Researcher: The target is a bacterial DUF503 domain-containing protein, with this sequence: MLVAVLIAELLFPDAASLKDKRRRLSGLVARIRANYPVSVAEVGGQDLWQRGTVGAALVTTDGRLARSMLDRIAGGIGRDGEVELLSSRVEFFYPEGSETE

The starting design is a 76-residue minibinder: DKKSKKKAEAIISMDKKGSVVVVAMDYDPEEETEEEFMKRLNKVAEEVLKAVKEGDDEKAKKIAKENGAIAFIKNN

A model of the two together, with the target as the first chain:
Amino acid sequence: MLVAVLIAELLFPDAASLKDKRRRLSGLVARIRANYPVSVAEVGGQDLWQRGTVGAALVTTDGRLARSMLDRIAGGIGRDGEVELLSSRVEFFYPEGSETE
Amino acid sequence: DKKSKKKAEAIISMDKKGSVVVVAMDYDPEEETEEEFMKRLNKVAEEVLKAVKEGDDEKAKKIAKENGAIAFIKNN
């Protein structure tokens, strides 16, 4: 068992208020949640109008499949122009006693 | 996935230093609704994150374990 994590740093072009940014972010989160078996939420930048950090996580036994899925999530973030991906990374976490795997 | 009775979920959070905190827990959907479980998981994740923000990763992992969860922490 492992946990696969995507951390995505986002830009919200031309967001004019925190409400506008949060609407765009909420739509992104809902789309990801609807299409992928991941837990997803804003994890940073909650007070910023044009920036934010989204994290997505899943528990899996297949790190290659999970990496591919997280890469697809990252690649789809900017599809409608309301959100732009600035950078992303994937992290893997292993339970105690599994670190040699 | 219907391979086992229990489902596993995780919550991700991050502190201002960029440390990543993930709390993972399973539950039996026959004993508790997803809504009830997510409220319980979120509460555990908040307490875990608080301990990480205090710089006490061992306390964070202990809190998770006491609530039937596992905390994963990667400091920046």

Where on the target does it sit?

Modeller: On a largely hydrophobic surface made mostly of beta strands. Every structure and binding outcome here comes from computation, not experiment.

The binder's first strand lays Ala8, Ile12 and Met14 against that surface, while Ala10 makes a backbone hydrogen bond to target Ser39. Val20 and Val22 in the second strand meet target Phe93, as do Phe72 and Lys74 in the third. Lys74 also forms a salt bridge with target Glu91. Each design is compared with its parent, the best sequence up to that point.

Researcher: What does Ala24Gln do in the binder's second strand?

Modeller: It is predicted to be harmless, with about the same affinity. Alanine grazes target Val3 and Val59, and glutamine grazes Met1 and Val59. The longer polar side chain seems to find room without adding real packing. The start remains the parent.

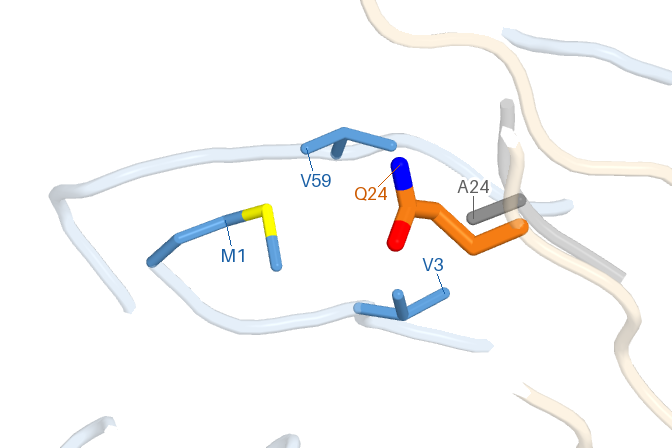
Ala24Gln near target Met1, Val3 and Val59, with the old side chain gray, the new one orange and target residues blue. Dashes in these pictures mark polar contacts in a single prediction; a bond that most other predictions lack is treated as absent in the text.

Researcher: And Ile12Ala, in the first strand?

Modeller: Predicted affinity is much higher. Isoleucine rests against target Val5, Val43, Gly55 and Ala57, whereas alanine keeps only Val5. However, binder Ala10 and Val22 both gain packing against target Val3. The bulky isoleucine may prop the surfaces apart, so that trimming it lets its neighbours settle. This design becomes the parent.

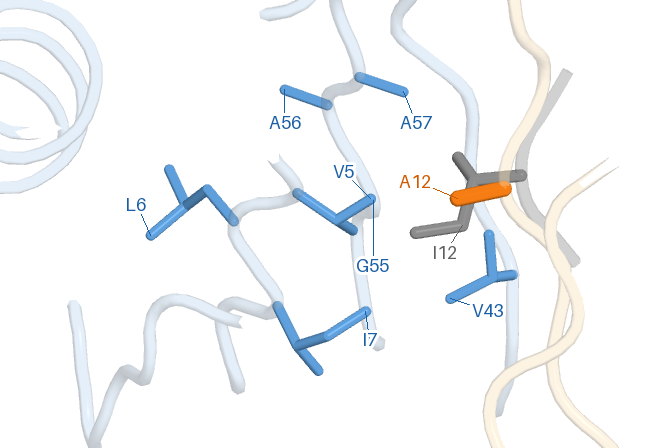
Ile12Ala among target residues including Val5, Val43, Gly55 and Ala57.

Researcher: How does Val20Trp fare in the second strand?

Modeller: It is predicted to weaken binding greatly. Valine fits against target Ile7 and Phe93, but with tryptophan there is no reliable placement from which to read contacts. The large indole ring probably exceeds the space available. Val20 stays.

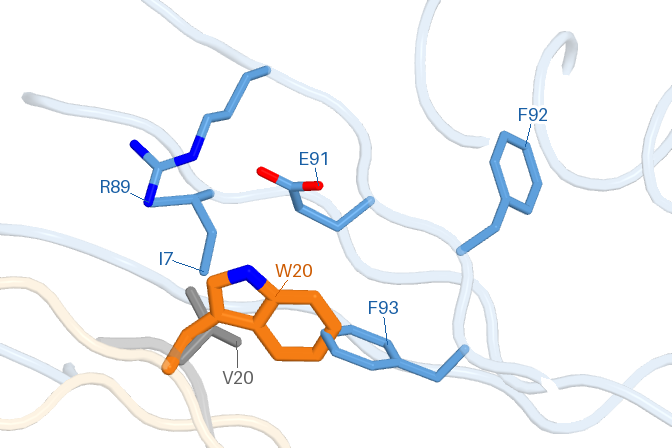
Val20Trp laid onto the parent's pose, near target Ile7, Arg89, Glu91 and Phe93.

Researcher: What about Ala10Phe, in the first strand?

Modeller: That swap is predicted to be very harmful. Alanine nestles against target Val3 while its backbone bonds to Ser39, and the phenylalanine design has no dependable bound arrangement. A backbone hydrogen bond holds the chains close, which likely leaves little room for a ring. The parent keeps alanine.

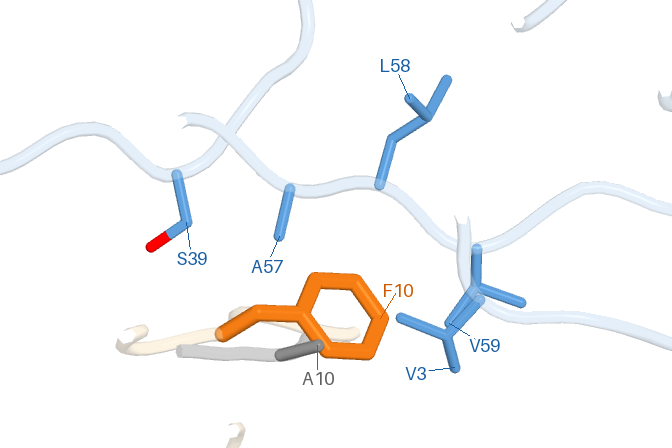
Ala10Phe beside target Val3, Ser39, Ala57 and Val59.

Researcher: Further along that strand, what comes of Met14Lys?

Modeller: Predicted affinity is far lower. Methionine lies across target Ile7, Val43 and Thr53, while the lysine design cannot be placed with confidence. Both side chains are long and flexible, but burying lysine's charge on this mostly nonpolar patch would presumably be costly. Met14 is retained.

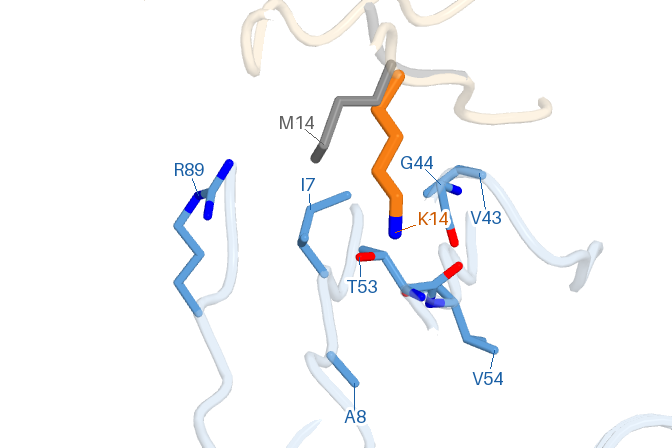
Met14Lys superimposed on the parent's pose, by target Ile7, Val43 and Thr53.

Researcher: What happens with Ala10Trp?

Modeller: It is predicted to weaken binding severely, so it is left out. The binder's position becomes uncertain, and with it the contacts that alanine makes to target Val3 and Ser39. Together with the phenylalanine result, this suggests that the spot is too tight for an aromatic side chain.

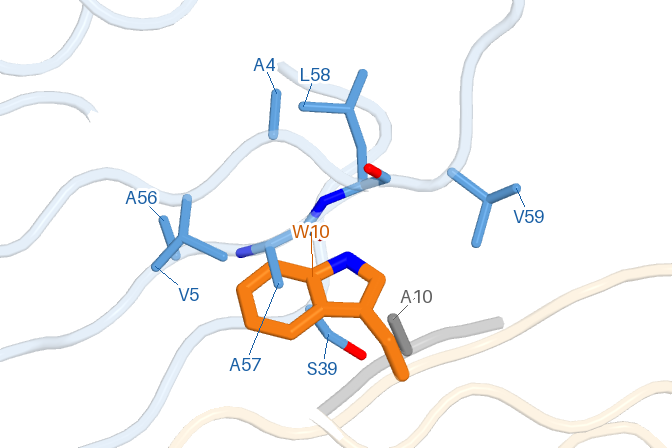
Ala10Trp overlaid on the parent's pose, with target Val5, Ser39, Ala57 and Val59.

Researcher: And Gly18Glu, in the second strand?

Modeller: Predicted affinity is much lower. Either residue only brushes target Arg89, and glutamate forms no salt bridge with it, so the contacts don't explain the loss. One possibility is that the binder needs a backbone shape here that glycine adopts more easily. Gly18 remains.

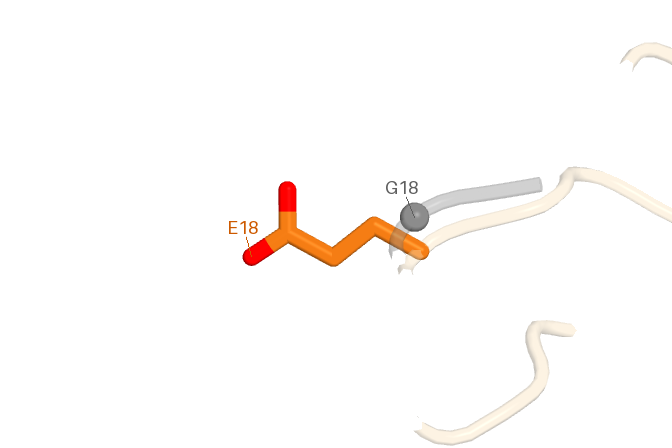
Gly18Glu, with no target residue near enough to be drawn.

Researcher: What is the effect of Met14Val?

Modeller: The swap is predicted to be very harmful. Valine still meets target Ile7 and Val43 but loses methionine's contact with Thr53. Being hydrophobic is apparently not enough, as a short, branched side chain seems unable to span the patch. The parent is unchanged.

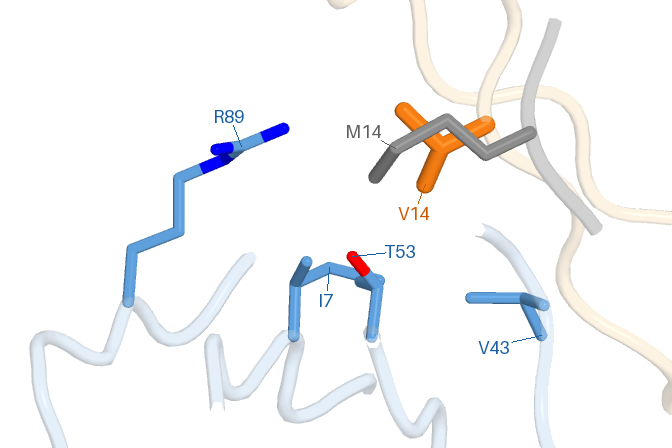
Met14Val with target Ile7, Val43, Thr53 and Arg89.

Researcher: How about Ala8Trp, early in the first strand?

Modeller: It is predicted to strengthen binding. Alanine reaches only target Val59. Tryptophan keeps that contact and adds Met1, in a target loop. Its broad ring probably covers nonpolar surface that a methyl group leaves exposed. Trp8 joins Ala12 in the parent.

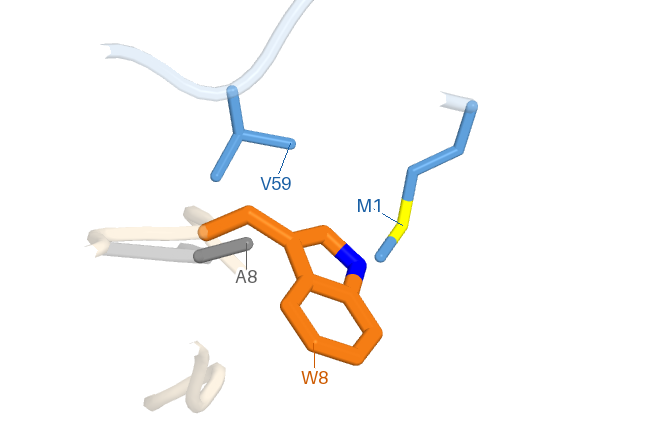
Ala8Trp next to target Met1 and Val59.

Researcher: What does Val22Met do in the second strand?

Modeller: Predicted affinity is far lower. Valine sits against target Val3 and Phe93, whereas methionine leaves the binding arrangement unresolved. Valine is compact and branches close to the backbone, which suits a strand, and a longer, floppier chain may fit poorly here. Val22 stays.

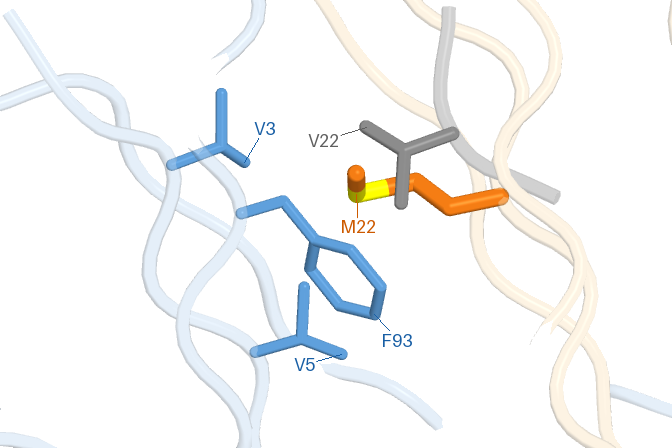
Val22Met alongside target Val3, Val5 and Phe93.

Researcher: And Ala24Gly, on the same strand?

Modeller: That is predicted to weaken binding sharply. Alanine only skims target Val3 and Val59, yet the glycine design has no trustworthy placement. Since glutamine is tolerated in an earlier parent, the likelier problem is that glycine's flexibility destabilizes the binder's strand. Alanine is kept.

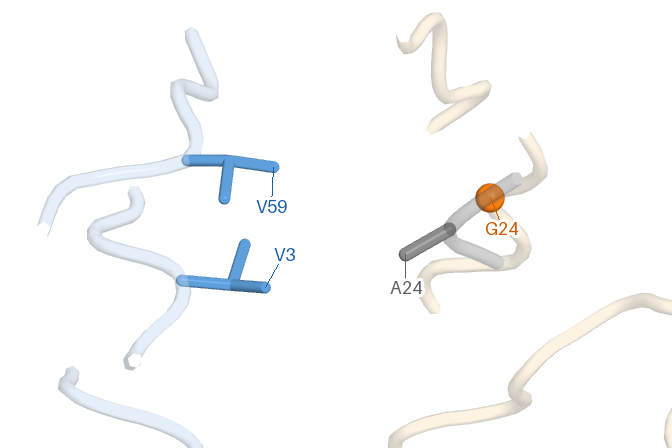
Ala24Gly near target Val3 and Val59.

Researcher: How does Val20Ile compare with the parent?

Modeller: It is predicted to be helpful. Isoleucine preserves the packing with target Ile7 and Phe93 and extends it to Glu91. It keeps valine's branching and adds just one carbon, apparently filling a modest space that cannot take tryptophan. The parent now carries Trp8, Ala12 and Ile20.

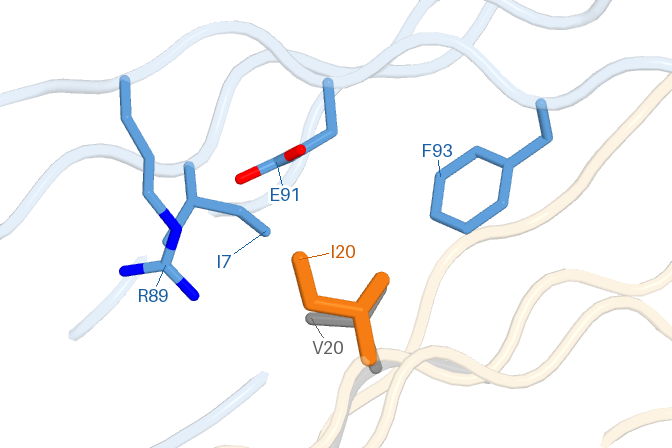
Val20Ile with target Ile7, Arg89, Glu91 and Phe93.

Researcher: What about Met38Ser, in the binder's first helix?

Modeller: Predicted affinity is essentially unchanged. Neither residue makes a lasting contact with the target, which may be why exchanging a long hydrophobic side chain for a small polar one matters so little. The swap is not carried forward.

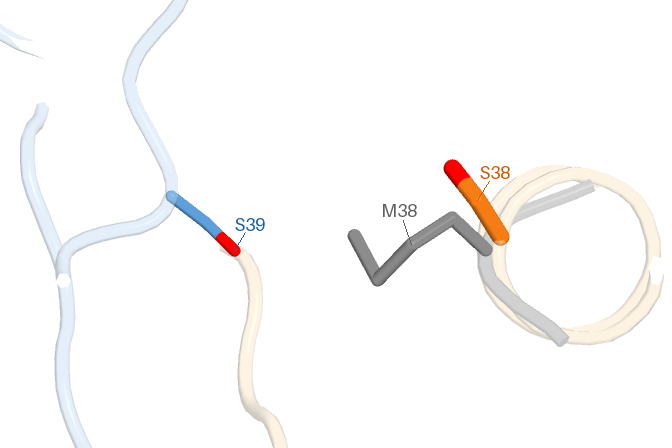
Met38Ser, shown with target Ser39.

Researcher: Back in the second strand, what comes of Val22Lys?

Modeller: It is predicted to be highly harmful. Valine's packing with target Val3 and Phe93 gives way to an uncertain placement. Lysine would bring a charge into nonpolar surroundings, but uncharged methionine also fares badly, so shape may matter as much as polarity. The parent keeps valine.

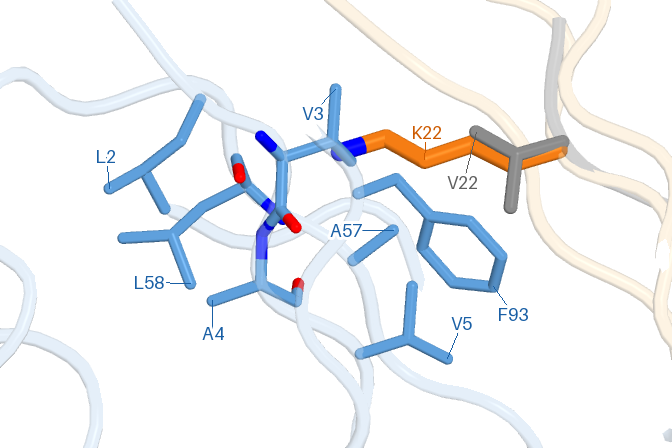
Val22Lys laid onto the parent's pose, near target Val3, Val5, Ala57 and Phe93.

Researcher: What does Met14Val do now that the parent has Trp8 and Ile20?

Modeller: Predicted affinity is again much lower. Valine holds target Ile7 and Val43 and loses Thr53, as before. Binder Ile20 picks up a contact with target Arg89, but that does not make up the difference. The same loss in two parents supports the idea that methionine's reach matters, and Met14 stays.

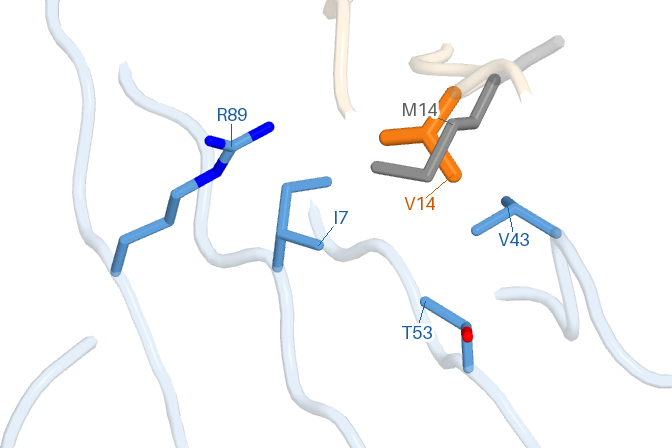
Met14Val beside target Ile7, Val43, Thr53 and Arg89.

Researcher: And Trp8Tyr, in the first strand?

Modeller: It is predicted to weaken binding. Tyrosine meets target Met1 and Val59 just as tryptophan does, so the contact partners alone don't account for the drop. Its smaller ring may cover them less fully. Tryptophan is retained.

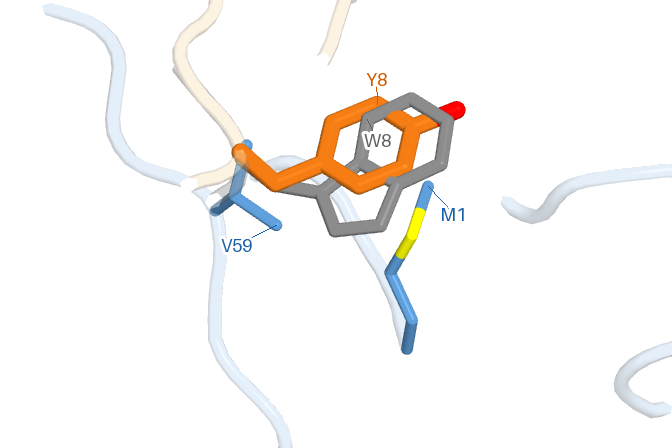
Trp8Tyr by target Met1 and Val59.

Researcher: How does Trp8Phe fare?

Modeller: Predicted affinity is lower than the parent's, although target Met1 and Val59 remain in contact. Phenylalanine lacks tyrosine's hydroxyl, so their shared loss points more toward ring size than toward that polar group. Trp8 stays.

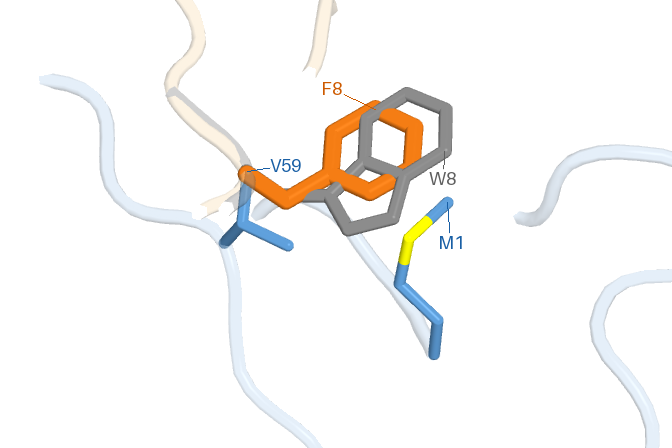
Trp8Phe with target Met1 and Val59.

Researcher: Which design ranks best overall?

Modeller: The one combining Ala8Trp, Ile12Ala and Val20Ile. Its predicted affinity is much higher than the start's, and its interface is modelled with confidence. Its sequence is: DKKSKKKWEAIASMDKKGSIVVVAMDYDPEEETEEEFMKRLNKVAEEVLKAVKEGDDEKAKKIAKENGAIAFIKNN

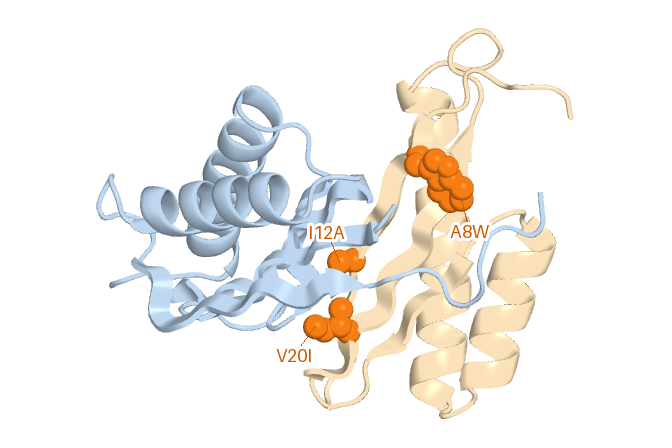
The whole final complex, with the target pale blue, the binder pale orange and the side chains from Ala8Trp, Ile12Ala and Val20Ile as orange spheres.

Researcher: So what does this target want from a binder?

Modeller: The predictions favor a hydrophobic sheet face with each side chain sized to its place. On the binder's first strand, that means a broad tryptophan at position 8 for target Met1 and Val59, and small alanines at 10 and 12, around the backbone bond to target Ser39. At 14, they favor a long, uncharged methionine that spans target Ile7, Val43 and Thr53.

On the second strand, they favor branched side chains: isoleucine at 20 against target Ile7, Glu91 and Phe93, and valine at 22 against Val3 and Phe93. On the third, binder Phe72 covers target Val3, Phe93, Tyr94 and Pro95, and binder Lys74 pairs with target Glu91, though no swap tests either position.

The predictions argue against aromatic rings at binder position 10, isoleucine at 12, tryptophan at 20, lysine or valine at 14, and lysine or methionine at 22. Even lightly contacting positions need care, since they favor glycine over glutamate at 18 but alanine over glycine at 24.